# Designing a minibinder for an anti-sigma factor antagonist

The target is an anti-sigma factor antagonist from a Leptospiraceae bacterium.

Target sequence: MKDEDLDFTTEERARHKVVKLKGKLILHNVEQFRKEFFELLDQDAKAVLFDLEDLKFVDSSGIGLLIQLQRKMAAAGRDIVLMNLNDHVRQLFQVSGLDRVFKITTEDDLPE

Starting binder sequence: PNFEGMTPEEIKQKVEAPFIQPLATVAQLIREAEKAGDKKSVERLEKLHARVLDSMIEYADQN

The predicted pose of the binder on its target:
Amino acid sequence: MKDEDLDFTTEERARHKVVKLKGKLILHNVEQFRKEFFELLDQDAKAVLFDLEDLKFVDSSGIGLLIQLQRKMAAAGRDIVLMNLNDHVRQLFQVSGLDRVFKITTEDDLPE
Amino acid sequence: PNFEGMTPEEIKQKVEAPFIQPLATVAQLIREAEKAGDKKSVERLEKLHARVLDSMIEYADQN
């Protein structure tokens, strides 16, 4: 991904695909990320785990994208799970009620 | 700087206010209604929260 504010990497595992986000998911880059993310998904039907440890910031467009991805994945019978939210993003999700919308877990809750 | 009328916090608030602040307001009302045992208000407020989320998705789809 060629963006100054966002980078992501992927890792294939037996039961899920890990997508690690680094930087900021914001209006400037959500469309490019959407395109690249869906290109990766067309290869299999695994659940997707977003590792947000290095995600410093997300705006309304980034949140909207994540909700859209969750709904599209759910329609295909696939889960999206978020993990490792930093304190800022976690507080944002808790205050706004997004913890009712997303499945949020820790590394200790991952499948063996 | 200060006389342009916007601090970093004000810029951040303007970018996030259309959806995040309404979500936070409704989420707090839901928590209060749950504490009060007012199930009718919880149901109504959850629908409102979902409509704000729909607006965020619609905005993201257009961009």

All structures and outcomes here are computed predictions, with no measurement of binding behind them.

## 1. Q13N/I57V/A60I

The starting binder is the first template. Its Gln13 has no lasting target contact, Ile57 rests against the target's Ile67, Gln68 and Arg71, and Ala60 meets the target's Gly64 while its backbone hydrogen-bonds to Arg34. What does Q13N/I57V/A60I do?

Result: A predicted gain, and this mutant becomes the template. The binder repositions, with Val57 only grazing Ile67 and Arg71, Ile60 covering Gly64 and Gln68, and Asn13 still free. A larger side chain may suit the space over a glycine, but no change can be credited alone.

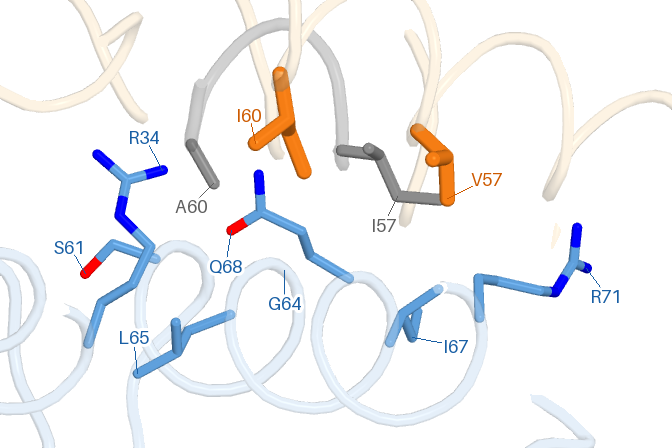
I57V and A60I near the target's Gly64, Ile67, Gln68 and Arg71, with old side chains gray, new ones orange and target residues blue. Only one of the repeated predictions is pictured each time, with dashes for its possible hydrogen bonds; the text counts only contacts that most of the models share.

## 2. E16L/K40E/H49W

The template's Glu16 brushes the target's Ser60, and Lys40 has no steady partner. His49 lies on the target's Gly97 and hydrogen-bonds to the Ser96 backbone. How does E16L/K40E/H49W compare?

Result: The prediction is a loss. Leu16 meets the target's Asp59 and Ser60, and Trp49 keeps the hydrogen bond while reaching Leu98 and Val101. However, the binder shifts, and its Phe3 and Ile11 leave the target, which may offset the new packing.

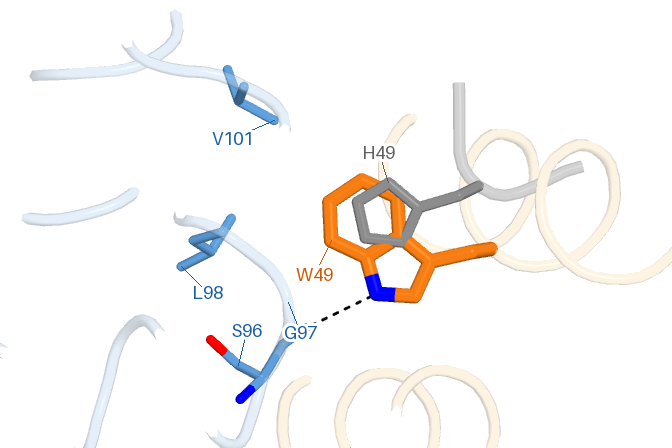
H49W beside the target's Ser96, Gly97, Leu98 and Val101.

## 3. L23V/A27Q/R31W

In the binder's first helix, Leu23 and Ala27 sit lightly near the target's Ser96, and Arg31 hydrogen-bonds to the target's Gln94 backbone. What follows from L23V/A27Q/R31W?

Result: A large predicted loss, with no reliable placement of the binder. Tryptophan may be unable to replace arginine's long polar reach, though either other change could contribute.

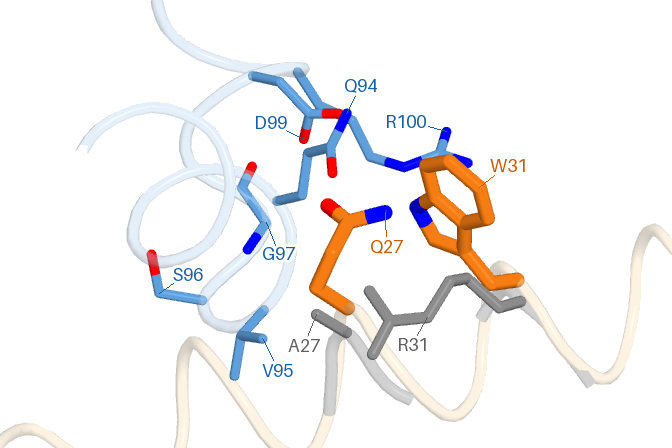
A27Q and R31W, overlaid on the template's pose, near the target's Gln94 to Gly97.

## 4. L53Y

Leu53, in the binder's second helix, contacts the target's hydrophobic Ile67 and Val101. How does L53Y fare?

Result: This single change brings a large predicted loss and leaves the binding geometry uncertain. The bigger ring may not fit among this template's neighboring side chains.

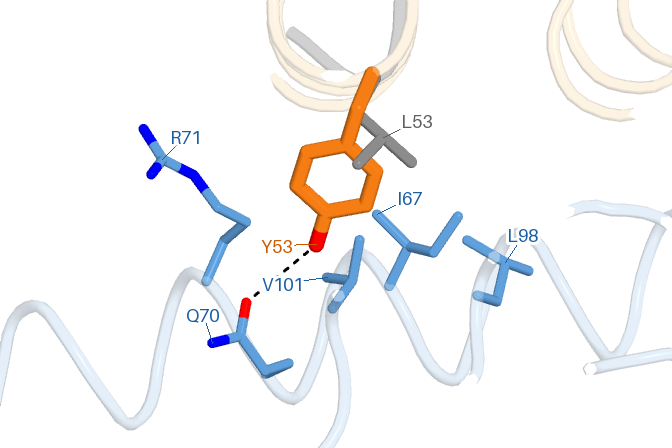
L53Y beside the target's Ile67, Leu98 and Val101.

## 5. E9P/H49W/L53V

The binder's Glu9 makes no regular target contact, while His49 meets the target's Ser96 and Gly97, and Leu53 its Ile67 and Val101. What about E9P/H49W/L53V?

Result: The mutant shows a large predicted loss and no dependable docking. Proline can disturb a helix, and valine shortens a hydrophobic contact, so either could be responsible.

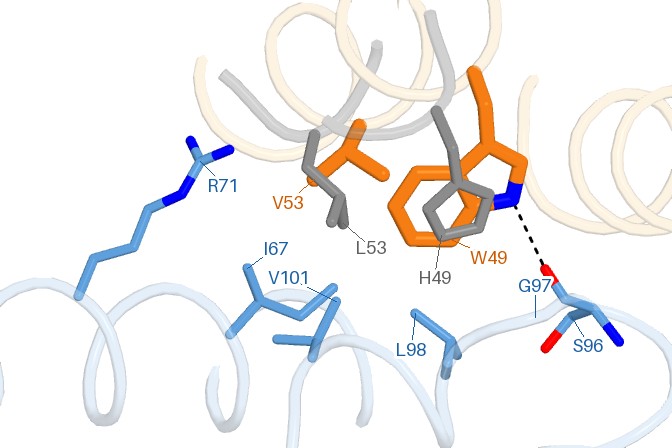
H49W and L53V near the target's Ile67, Ser96, Leu98 and Val101.

## 6. I20R

The template's Ile20 nestles against the target's Ser60 and Ile63. What happens with I20R?

Result: A loss is predicted. Arg20 lies against the target's Leu92 instead, and the shifted binder brings its Glu16 close to the target's like-charged Asp59. This spot probably prefers a compact nonpolar side chain.

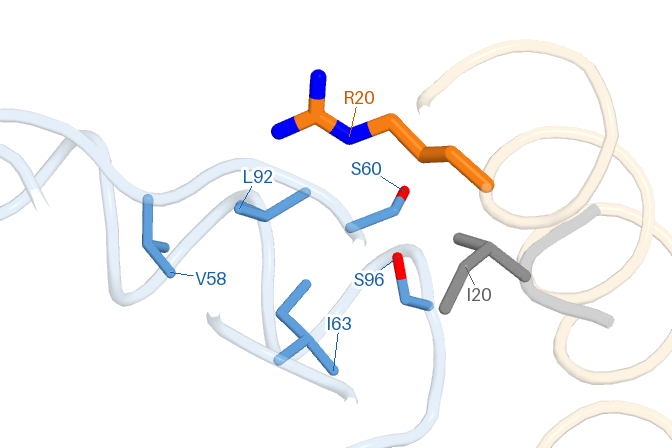
I20R near the target's Ser60, Ile63 and Leu92.

## 7. H49W

The binder's His49 touches the target's Gly97 and bonds to the Ser96 backbone. What does H49W do by itself?

Result: It gives a predicted loss. Trp49 retains both interactions and adds packing on the target's Leu98 and Val101, so the contacts do not explain the outcome.

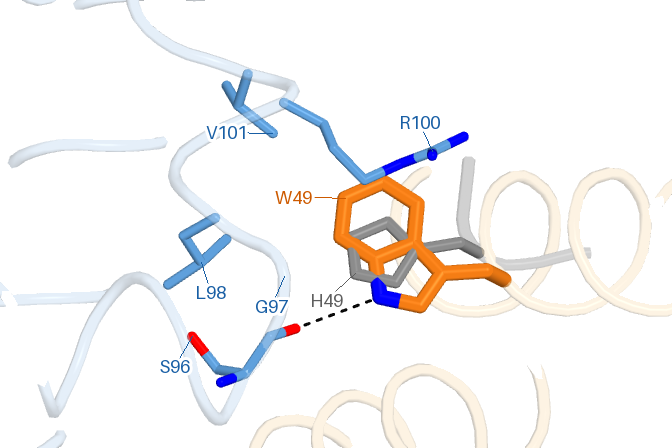
H49W with the target's Ser96, Gly97, Leu98 and Val101.

## 8. A27V/R31K/D61N

The binder's Ala27 skims the target's Val95 to Gly97, Arg31 bonds to the target's Gln94 backbone, and Asp61 to its Gln68. Where does A27V/R31K/D61N land?

Result: This comes out as a predicted loss, with the binder displaced. Val27 presses on Ser96 and Asn61 keeps the Gln68 bond, but Lys31 finds no stable partner. Positive charge alone may not substitute for arginine's hydrogen bonding, although the changes are not separated.

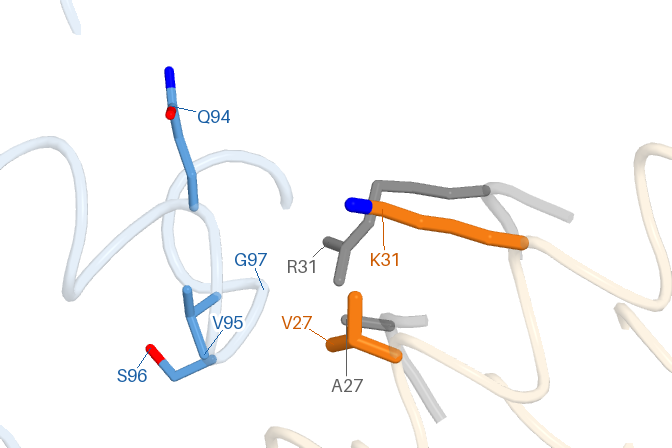
A27V and R31K near the target's Gln94 to Gly97.

## 9. R31F

The template's Arg31 donates a hydrogen bond to the target's Gln94 backbone. What is the effect of R31F alone?

Result: A large predicted loss follows, with no convincing complex. Phenylalanine's side chain cannot donate that bond. Together with the tryptophan and lysine mutants, this suggests that arginine helps anchor the first helix.

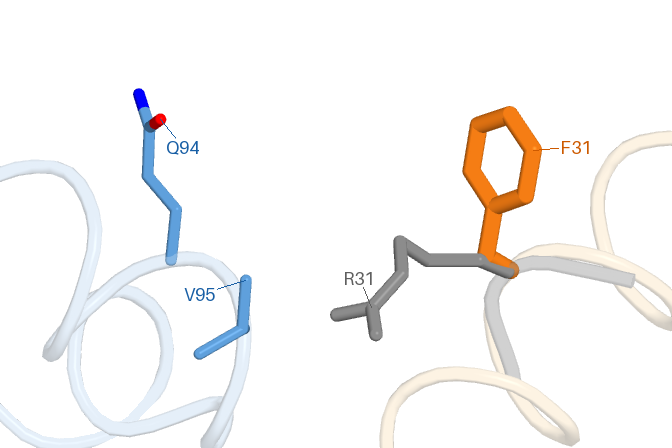
R31F beside the target's Gln94 and Val95.

## 10. L23Q/A24H/I30V

The binder's Ala24 sits against the target's Val95, while Leu23 and Ile30 only graze the target's Ser96 and Arg100, respectively. How does L23Q/A24H/I30V turn out?

Result: The predicted loss is large, and the binder's position is unresolved. Histidine may crowd Val95, or the other changes may weaken the binder's own hydrophobic packing.

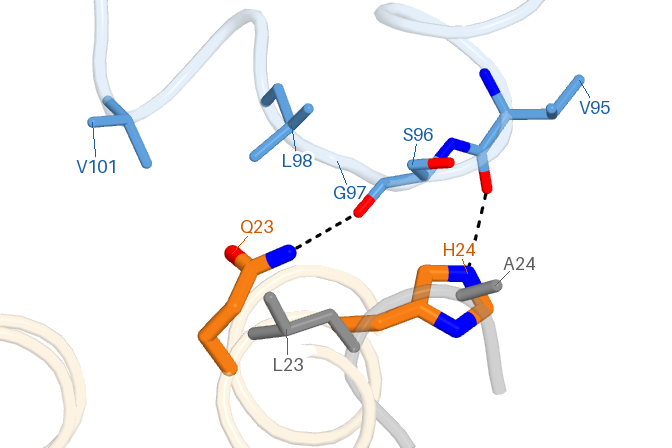
A24H and L23Q near the target's Val95, Ser96 and Leu98.

## 11. P18M/H49W/L53Y

The binder's Pro18 has no consistent target contact. His49 meets the target's Ser96 and Gly97, and Leu53 its Ile67 and Val101. What comes of P18M/H49W/L53Y?

Result: A predicted gain makes this the new template, even though H49W and L53Y each gave a loss alone. Trp49 keeps the Ser96 bond, both rings lie on the target's Leu98 and Val101, and Tyr53 also holds Ile67. The binder shifts, bringing its Glu9 and Lys12 onto the target's Leu27.

Met18 stays off the target, but replacing a proline may relax the first helix and make room for the rings. The rings might also support each other, and these mutants cannot distinguish the two explanations.

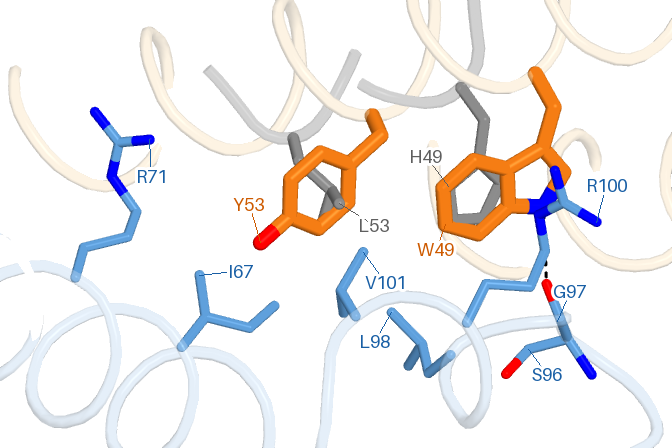
H49W and L53Y with the target's Ile67, Ser96, Leu98 and Val101.

## 12. E46Y/W49D/Y53M

The template's Glu46 forms a salt bridge with the target's Arg100, and Trp49 and Tyr53 cover the patch around the target's Leu98 and Val101. What does E46Y/W49D/Y53M yield?

Result: It yields a large predicted loss, without a trustworthy bound arrangement. Removing the salt bridge, giving up both rings and putting a charge by a hydrophobic patch could all contribute.

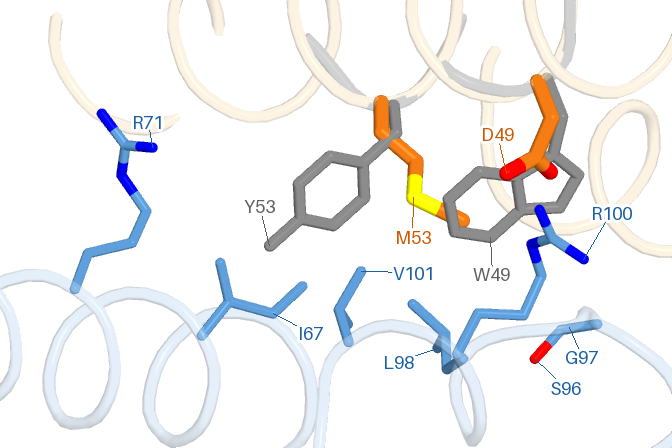
W49D and Y53M, overlaid on the template's pose, near the target's Ile67, Leu98 and Val101.

## 13. E16L

The binder's Glu16 makes only glancing contact with the target's Ser60. What does E16L do on this template?

Result: The mutant earns a predicted gain and becomes the template. Leu16 settles on Ser60. The binder's Asn13 now hydrogen-bonds to the target's Asp59 and Ser60, and takes over contact with Leu27 from the binder's Glu9 and Lys12.

Removing a negative charge near Asp59 may let this end of the helix seat better. The same change was part of a predicted loss in mutant 2, with other companions and another template.

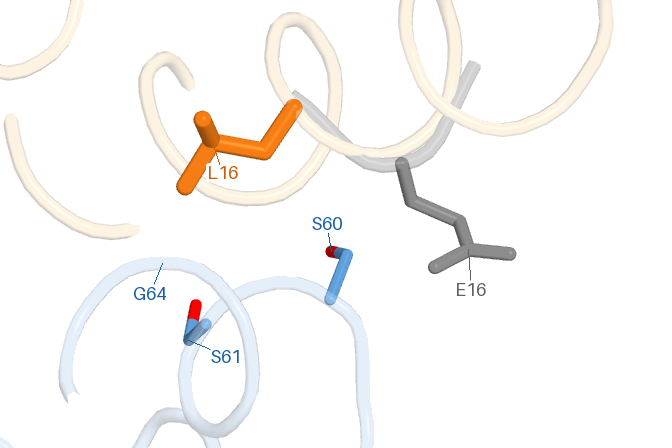
E16L near the target's Ser60, Ser61 and Gly64, with the old binder overlaid on the new pose.

## 14. I60V

The binder's Ile60 spans the target's Gly64, Ile67 and Gln68. How does I60V compare?

Result: The prediction is essentially unchanged, and the template keeps Ile60. Val60 retains only Gln68, but the binder's Met56 picks up Ile67 and its Asp61 packs against the target's Arg71, perhaps compensating.

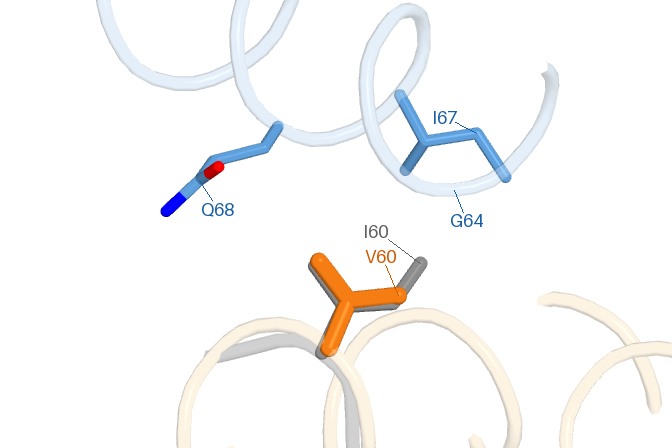
I60V beside the target's Gly64, Ile67 and Gln68.

## 15. A27K/E46L/I60E

The binder's Ala27 lies lightly by the target's Val95 to Gly97, Glu46 pairs with the target's Arg100, and Ile60 covers its Gly64, Ile67 and Gln68. What happens with A27K/E46L/I60E?

Result: A large loss is predicted, and no clear binding mode emerges. The salt bridge is removed and two nonpolar interface positions become charged, so several causes are plausible.

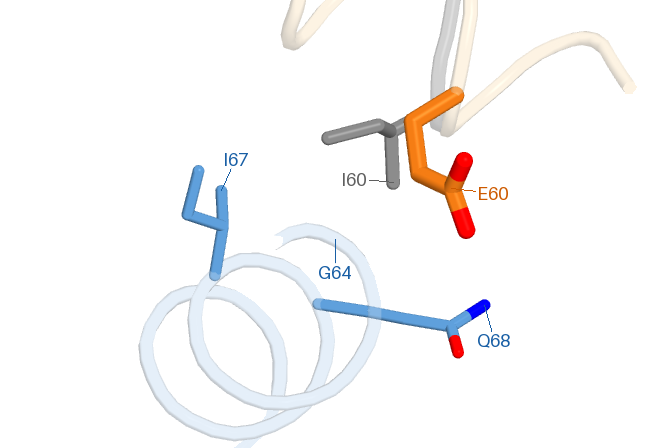
I60E, overlaid on the template's pose, near the target's Gly64, Ile67 and Gln68.

## 16. A24S/I30L/W49A

The binder's Ala24 contacts the target's Val95, and Ile30 brushes its Arg100. Trp49 bonds to the target's Ser96 and covers Gly97, Leu98 and Val101. How does A24S/I30L/W49A fare?

Result: The outcome is a large predicted loss. Ser24 and Leu30 touch only lightly, and Ala49 loses hold of the target. As the binder moves, its Glu46 parts from Arg100 and its Tyr53 from Leu98. The missing tryptophan is the likeliest cause, though it is not isolated.

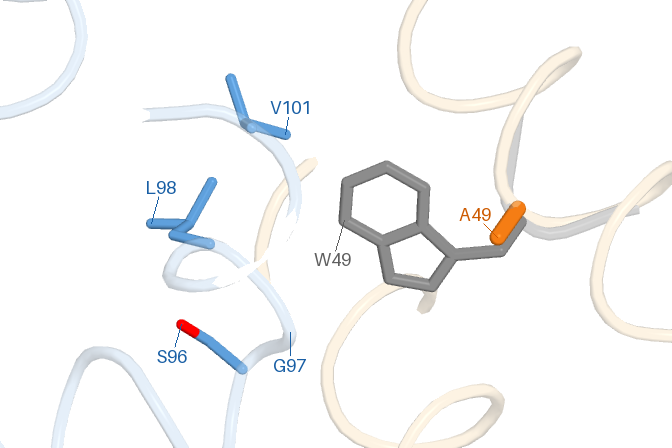
W49A near the target's Ser96, Gly97, Leu98 and Val101.

## 17. L16F

The template's Leu16 rests on the target's Ser60. What does L16F do?

Result: Here the prediction is a large loss. Phe16 reaches further, onto the target's Ile63, Gly64 and Ile67. However, the binder's Asn13 loses hydrogen bonds to Asp59 and Ser60, and its Ile20 comes off Ser60. The ring appears to gain contacts at its neighbors' expense, so size probably matters here as well as charge.

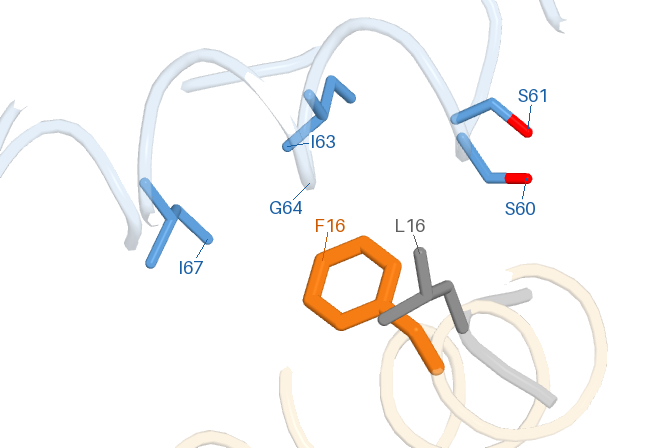
L16F with the target's Ser60, Ile63, Gly64 and Ile67.

## What the predictions favor

The best design is mutant 13, which carries Q13N/E16L/P18M/H49W/L53Y/I57V/A60I. It shows a large predicted gain over the start, and its interface is modelled with confidence.

Final binder sequence: PNFEGMTPEEIKNKVLAMFIQPLATVAQLIREAEKAGDKKSVERLEKLWARVYDSMVEYIDQN

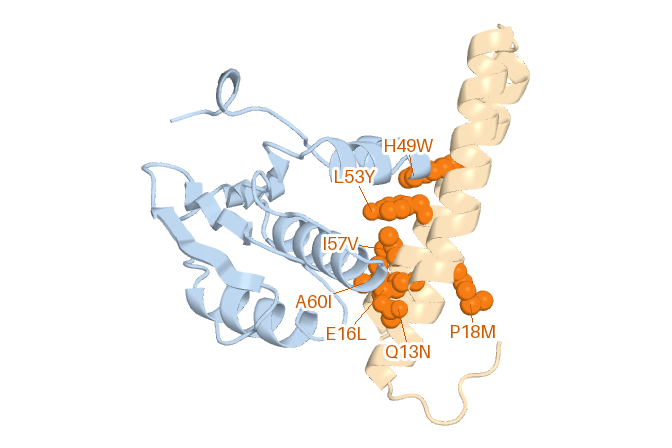
The final complex, with the target pale blue, the binder pale orange and side chains that differ from the start as orange spheres.

On the binder's first helix, the predictions favor a small hydrogen-bonding residue, Asn13, by the target's Asp59, Ser60 and Ser61. Next come medium-sized aliphatic side chains, Leu16 on the target's Ser60 and Ile20 on its Ser60 and Ile63. Small Ala24 lies against the target's Val95, and Arg31 reaches the target's Gln94 backbone.

On the second helix, they favor Trp49 and Tyr53 over the target's Leu98 and Val101, with the tryptophan bonded to the Ser96 backbone. This pair is favored only in combination, and only with Met18 also present. The binder's Val57 meets the target's Arg71, and either isoleucine or valine suits binder position 60, by the target's Gln68. Acidic Glu46 and Asp61 form salt bridges with the target's Arg100 and Arg71, respectively, though neither is tested alone.

The predictions argue against phenylalanine at binder position 16, arginine at 20 and replacing Arg31. Less firmly, they disfavor removing Trp49 or Glu46, or adding charge at 49 or 60. A larger side chain is worth having only if its neighbors can accommodate it, since extra contacts alone do not ensure a predicted gain.